Side-chain replacements in a minibinder against a bacterial esterase domain

The target was a bacterial SGNH hydrolase-type esterase domain-containing protein: MKKLIFAGLTAVLISLSACNCNEPTKVACVGDSITEGAGVWPQSELAYPVVLDSLLGDQYNVLNLGRSATTMLRDGDFPYWTAKEFSNVFAYEPEVIIIKLGTNDTKPQNWDAAKYESSYQAMIDTFNTIPANPQIFVCLPVPVFETKWGINDSTVVNGVIPTVKKIAERNNLPVIDLYEPMLDKGEMFFDSIHPDAQGAAAMAEIIAGEIL

The starting design was a 69-residue minibinder: QEMTENDKLYLAGLRTRIAEMQADPDYSDEILDLADKGMELLDNGATEVEMFDLMQAHPEFYSLVQEPD

Here is the predicted structure of the unmutated complex.
Amino acid sequence: MKKLIFAGLTAVLISLSACNCNEPTKVACVGDSITEGAGVWPQSELAYPVVLDSLLGDQYNVLNLGRSATTMLRDGDFPYWTAKEFSNVFAYEPEVIIIKLGTNDTKPQNWDAAKYESSYQAMIDTFNTIPANPQIFVCLPVPVFETKWGINDSTVVNGVIPTVKKIAERNNLPVIDLYEPMLDKGEMFFDSIHPDAQGAAAMAEIIAGEIL
Amino acid sequence: QEMTENDKLYLAGLRTRIAEMQADPDYSDEILDLADKGMELLDNGATEVEMFDLMQAHPEFYSLVQEPD
Repeated sequence: MKKLIFAGLTAVLISLSACNCNEPTKVACVGDSITEGAGVWPQSELAYPVVLDSLLGDQYNVLNLGRSATTMLRDGDFPYWTAKEFSNVFAYEPEVIIIKLGTNDTKPQNWDAAKYESSYQAMIDTFNTIPANPQIFVCLPVPVFETKWGINDSTVVNGVIPTVKKIAERNNLPVIDLYEPMLDKGEMFFDSIHPDAQGAAAMAEIIAGEIL
Repeated sequence: QEMTENDKLYLAGLRTRIAEMQADPDYSDEILDLADKGMELLDNGATEVEMFDLMQAHPEFYSLVQEPD
């Protein structure tokens, strides 16, 4: 202790301790193309996790870990489980995780309610191993205004939403409802599925309201 | 809905990314064939929705095209 040259290094160590005490809360946005910002440009400014970072202010640092085309299903046509963004969640060590996966799961070739539930539970269990002990939020996905590419609202309403609510209750997790508030905003979804910049900003506002 | 400036910029970004993929010999033949199809669509004036039609049919290609620079 005496040999730490603590008088000079004390100022440095106090600054490091103060920086550590003042570190922004790390938030990871886990999701698919809608999280990554497919269809908005530039994604680095207009994707909803970036807008969310701005809304939450300097006390938070939001990392966009969306990966286009991905599913919650481990055996879906492109599982989030296999994406580099999944590994990056663990490298980031977030204190908050916001999960929005399910839209690509609704495709008929993917959809299996029991497998979606077990995959979702497994992802929560895996994220709970992160040392920061993250607070996990689970999103009800945005509406699908017209069926395209097999992605459909019927499976969102009758499959995804009930399952996410069941998982949230089982794990005592807060739910972020992105479905109901967006029902009257279909003109903000340029292909009926992906939000434009206004739709992304509306999502970010809803999410910020649940985090703060 | 009318194509916005955002939509035009997004399509220009896709063209740039697809050209980068075409120039990279490490991609599989299947991915390079899809990149060629994507570029042909863009050359023929494809809309954002038409580009999504291609991408959604091929999830791995879709994911690679969306990777930020």

The site on the target consisted mostly of loops. It included a stretch from Gly37 to Trp41, a patch around Arg67, Ser68, Ala69 and Phe78, and the rings of Trp149, Phe190 and His194. All structures and binding effects described here were computed, not measured. Each mutant was compared with its parent, the best design up to that point.

Changing Asn6 to Tyr, in the binder's first helix, weakened the modelled interaction. The asparagine had made a hydrogen bond to the backbone of the target's Gly39, which a bulky ring may be unable to reproduce. The mutant could not be placed reliably on the target and was set aside.

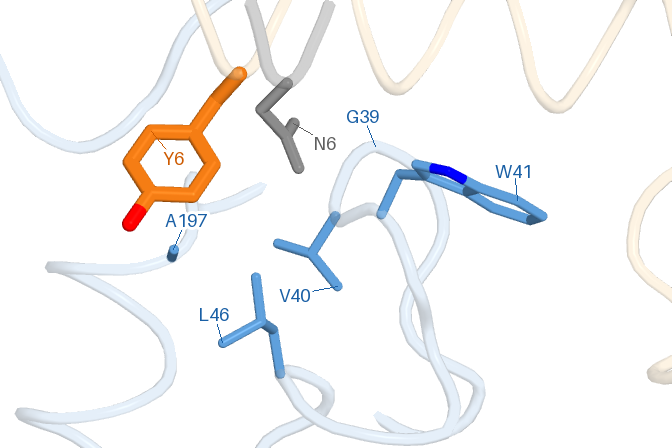
Asn6 to Tyr, with the old side chain in gray, the new one in orange, and target residues including Gly39, Val40 and Trp41 in blue. Only one of the repeated predictions is pictured each time, with dashes for its possible hydrogen bonds; the text follows the consensus of the predictions, so the two can differ.

With Gln56 changed to Met in the third helix, the binder fell far behind its parent in silico. Gln56 had rested against the target's Trp149. Methionine is similar in length but lacks the amide, so the polar tip may matter, though no dependable model of the new complex was available to check this.

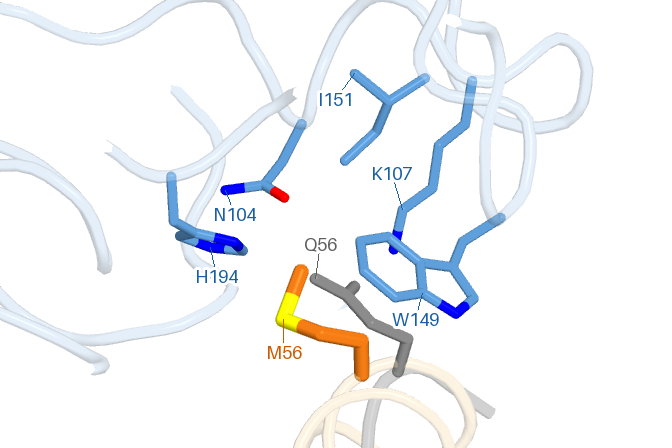
Gln56 to Met, near the target's Trp149, Ile151 and His194.

Gln56 to Trp also made the modelled interaction much weaker. The binder's position became uncertain, leaving no evidence that the new ring stacked on the target's Trp149. It may have been too bulky for the space glutamine occupied.

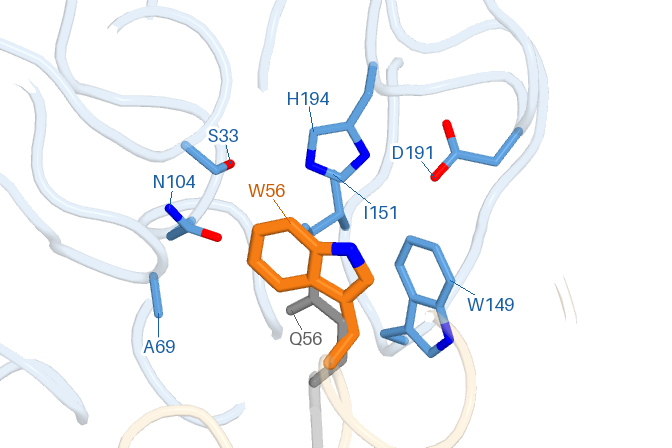
Gln56 to Trp, with target residues including Ser33, Trp149 and His194.

The Glu60 to Gly mutant, altered in the fourth helix, underperformed in silico. Glu60 had only grazed the target's Phe78, and the mutant had no trustworthy placement, so contacts explain little. Glycine tends to destabilize helices, which is one possible cause.

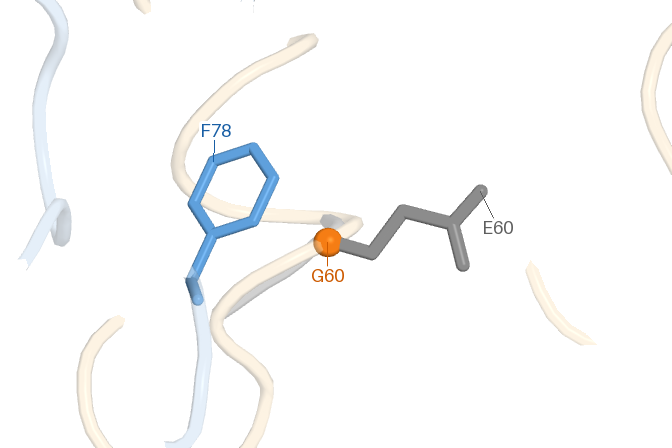
Glu60 to Gly, beside the target's Phe78.

In the first helix, Tyr10 to Ser sharply weakened the modelled interaction. The tyrosine had lain over the target's Ala38 and Gly39, small residues that let a ring approach the backbone. Serine is probably too short to cover that surface, and no reliable bound arrangement emerged.

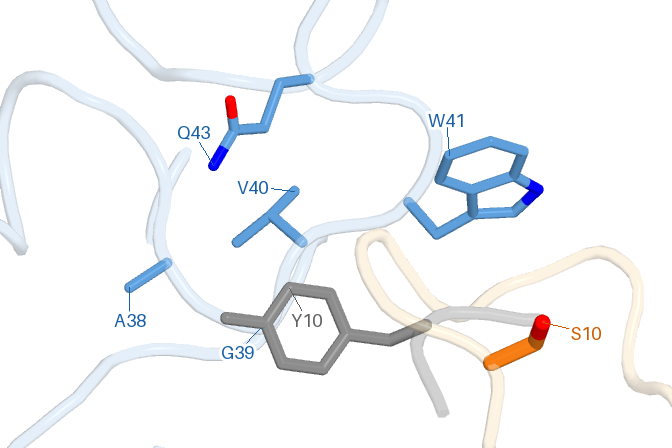
Tyr10 to Ser, with the target's Ala38 to Trp41 stretch and Gln43.

Gln56 to Val underperformed the parent in silico. How it met the target was unclear, but a short, branched side chain might not reach the target's Trp149 as glutamine did. Methionine, tryptophan and valine differ widely in shape, which suggests that losing the amide was a shared cost.

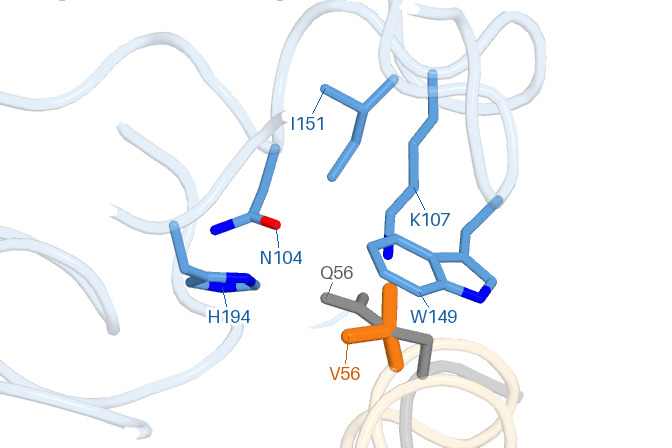
Gln56 to Val, near the target's Asn104, Trp149 and His194.

The modelled interaction became much weaker when Pro59, in the fourth helix, was changed to Leu. Proline had sat against the target's Phe78, while leucine's contacts could not be established. A larger hydrophobic side chain was apparently not sufficient in itself here.

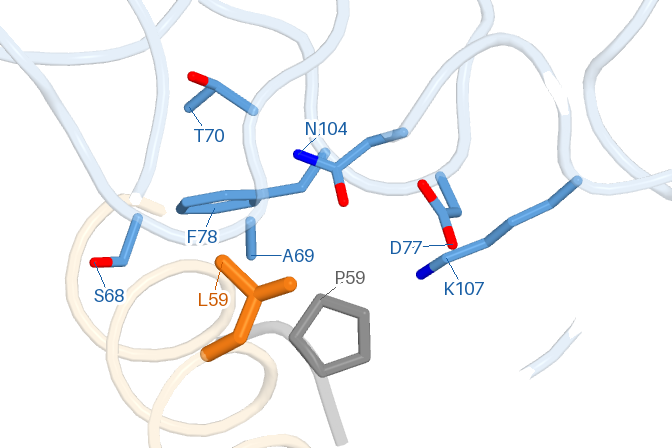
Pro59 to Leu, laid onto the parent's pose, with the target's Ala69, Asp77 and Phe78.

Glu67 to Gln, in the loop after the fourth helix, left the modelled interaction essentially unchanged. Glutamate had formed a salt bridge with the target's Arg67. Glutamine stayed against that arginine, hydrogen-bonded to it and also touched the target's Lys84, which may have offset the lost charge pairing. The starting design remained the parent.

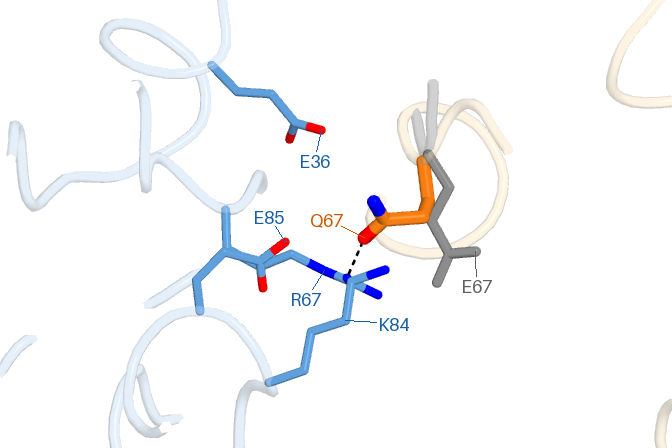
Glu67 to Gln, with the target's Glu36, Arg67, Lys84 and Glu85.

Changing Glu48 to Trp in the third helix gave a weaker modelled interaction. Glu48 had leaned on the target's Phe190. An aromatic partner can suit phenylalanine, but this mutant had no well-defined position on the target, perhaps because tryptophan needed too much room.

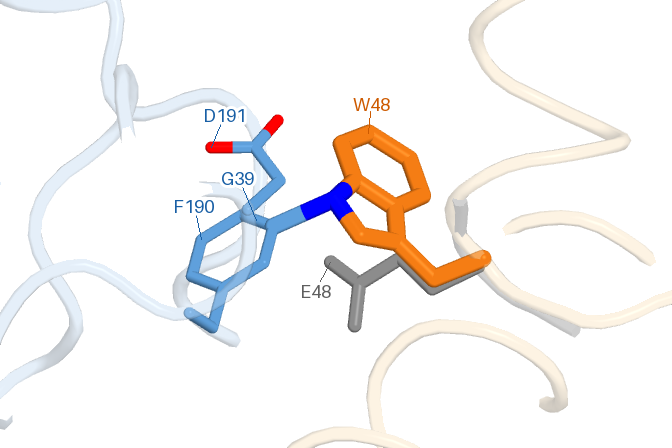
Glu48 to Trp, near the target's Gly39, Phe190 and Asp191.

Tyr62 to Phe, in the fourth helix, outperformed the parent in silico and was carried forward. Tyrosine had hydrogen-bonded to the target's Ser33 and His194 while lying against Ser68 and Ala69. Phenylalanine gave up those bonds, kept the packing and added Ser33 and Ala38 to it. Burying a hydroxyl means stripping away its water, and the bonds may not have repaid that cost. Elsewhere, the binder's Tyr10 took over from Asn6 in bonding to the target's Gly39 backbone.

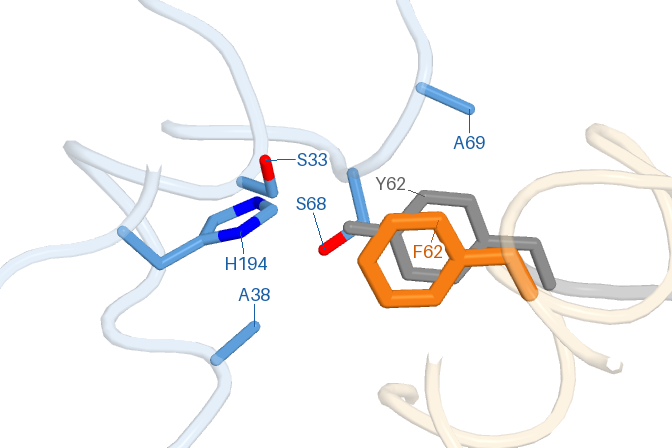
Tyr62 to Phe, among the target's Ser33, Ala38, Ser68, Ala69 and His194.

On this new parent, Ser63 to Glu in the same helix greatly weakened the modelled interaction. Serine had hydrogen-bonded to the target's Arg67 and touched Phe78. Although glutamate could in principle pair with the arginine, the mutant could not be positioned with confidence. A small side chain may matter more here than a complementary charge.

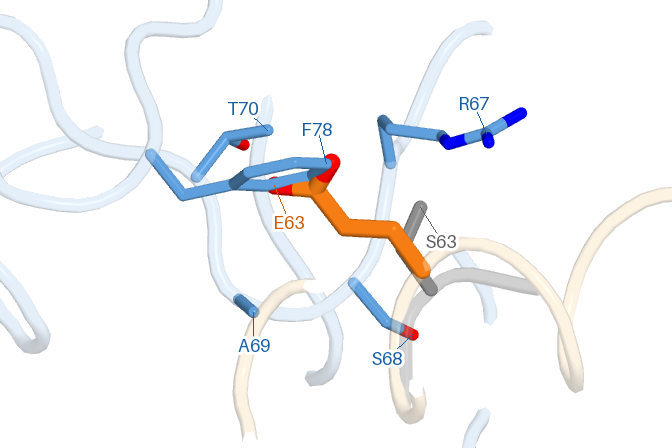
Ser63 to Glu, laid onto the parent's pose, with the target's Arg67, Ser68 and Phe78.

Glu48 to Val outperformed the parent by a wide margin in silico and became the next parent. Glutamate had been touching the target's Gly39 and Phe190, whereas valine touched only Phe190. Given the tryptophan result, the likely preference is for a compact nonpolar group beside that ring. Other contacts shifted too: the binder's Asn6 regained its bond to the target's Gly39 backbone, and Gln56 lost one to the target's His194.

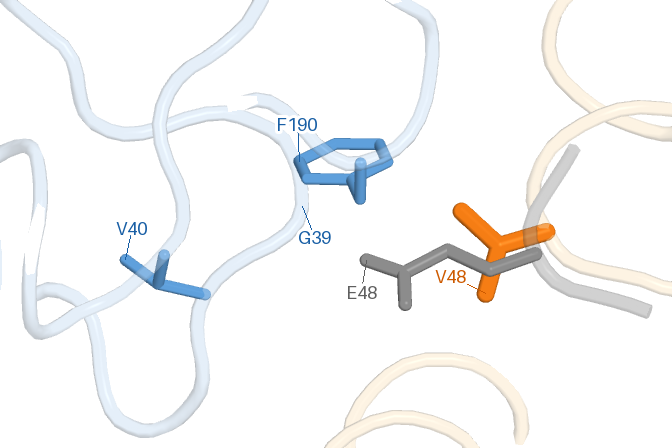
Glu48 to Val, with the target's Gly39, Val40 and Phe190.

One turn along the third helix, Phe52 to Asn made the modelled interaction far weaker. The ring had nestled among the target's Ala38, Trp149, Phe190 and His194. Asparagine retained only Trp149 and added a hydrogen bond to the target's Asp191, apparently a poor exchange for broad nonpolar contact.

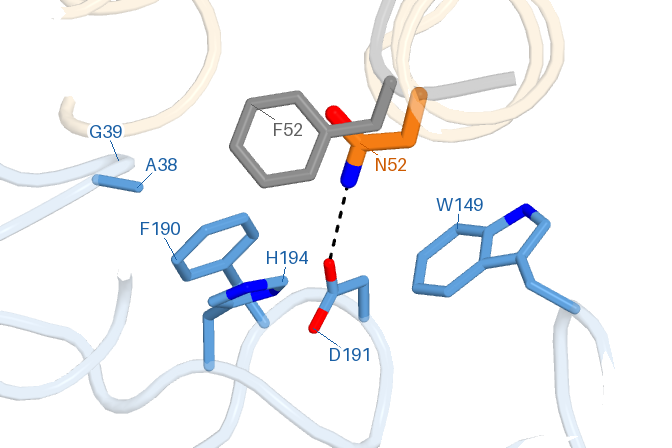
Phe52 to Asn, with target residues including Trp149, Phe190, Asp191 and His194.

Pro59 to Phe strengthened the modelled interaction, and the replacement was kept. Where proline had met only the target's Phe78, phenylalanine also reached Ala69 and Asp77. Leucine had done badly here, albeit on an earlier parent, so the flat aromatic shape may be what counts. The first helix also adjusted: Asn6 gained a bond to the target's Ala197 backbone, while Asn6 and Leu9 lost contacts with the target's Trp41.

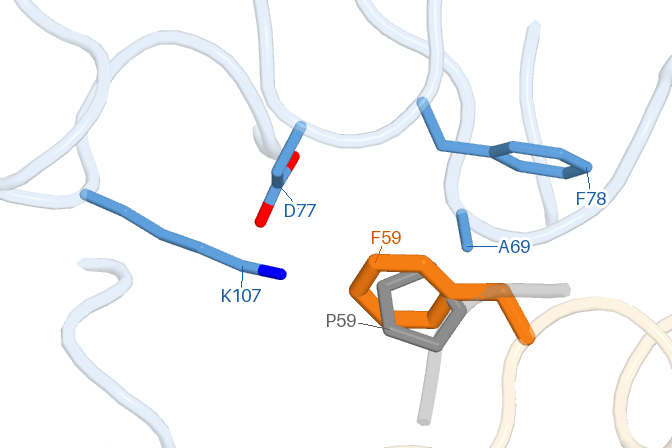
Pro59 to Phe, near the target's Ala69, Asp77, Phe78 and Lys107.

The Phe52 to Ile mutant heavily underperformed in silico. Isoleucine still met the target's Trp149 and Phe190, but lost the ring's contacts with Ala38, Gly39 and His194. Together with the asparagine result, this suggests that the position needs the reach of a ring as well as hydrophobicity.

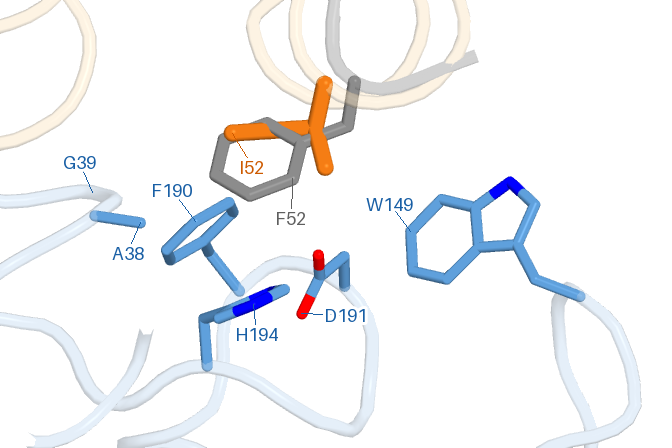
Phe52 to Ile, with target residues including Ala38, Trp149, Phe190 and His194.

Changing Asn6 to Val left the modelled interaction much weaker. In this parent, asparagine bonded to the backbone of the target's Gly39 and Ala197 and lay against Asp196. Valine, whose side chain cannot form hydrogen bonds, made no lasting contact. As with tyrosine, the likely problem was the loss of a short amide suited to the target's backbone.

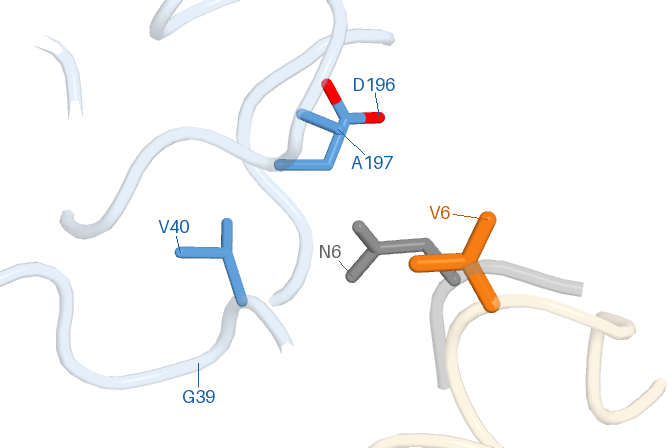
Asn6 to Val, with the target's Gly39, Val40, Asp196 and Ala197.

Asp7 to Leu, in the first helix, underperformed in silico and was not kept. Aspartate had hardly brushed the target's Phe190, and leucine settled against it. However, the neighbouring Asn6 lost its contacts with the target's Gly39, Asp196 and Ala197, bonding to the Trp41 backbone instead. The added packing may have displaced something more valuable.

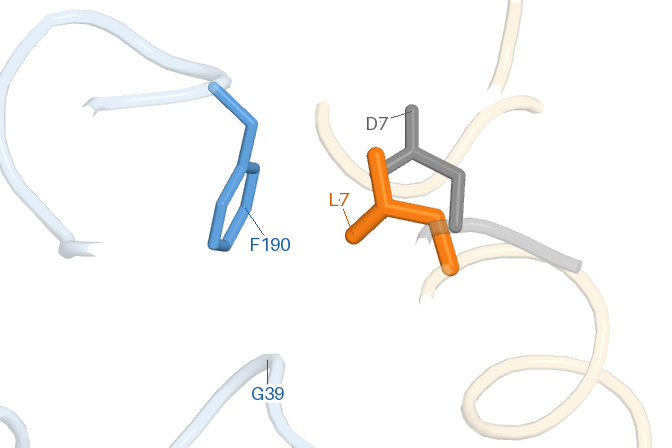
Asp7 to Leu, beside the target's Gly39 and Phe190.

The best design combined Tyr62 to Phe, Glu48 to Val and Pro59 to Phe. It far outperformed the starting design in silico, and its interface was predicted with confidence.

Its sequence was: QEMTENDKLYLAGLRTRIAEMQADPDYSDEILDLADKGMELLDNGATVVEMFDLMQAHFEFFSLVQEPD

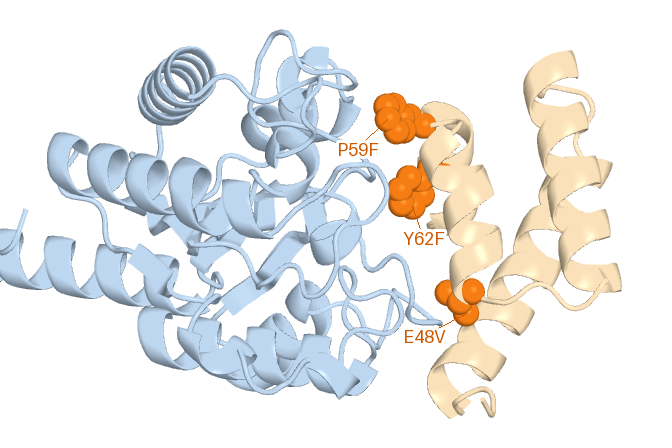
The whole final complex, with the target in pale blue, the binder in pale orange and the side chains that differ from the start as orange spheres.

Against this target, the predictions favored an interface built on aromatic rings. The binder's Phe52 spanned the target's Ala38, Gly39, Trp149, Phe190 and His194, and Tyr10 covered the target's loop from Ala38 to Trp41. Phe59 lay by the target's Phe78, and Phe62, better without a hydroxyl, lay by the target's Ser33 and Ala69. At binder position 48, compact nonpolar valine best suited the target's Phe190.

Around that core, the predictions favored neutral polar side chains on the binder: Asn6 for the target's backbone, Gln56 beside its Trp149 and a small Ser63 for its Arg67. The charge at binder position 67 appeared dispensable. They argued against removing the rings at binder positions 10 and 52, putting hydrophobic residues at 6 or 56, and using leucine at 7 or 59, tryptophan at 48, glycine at 60 or glutamate at 63.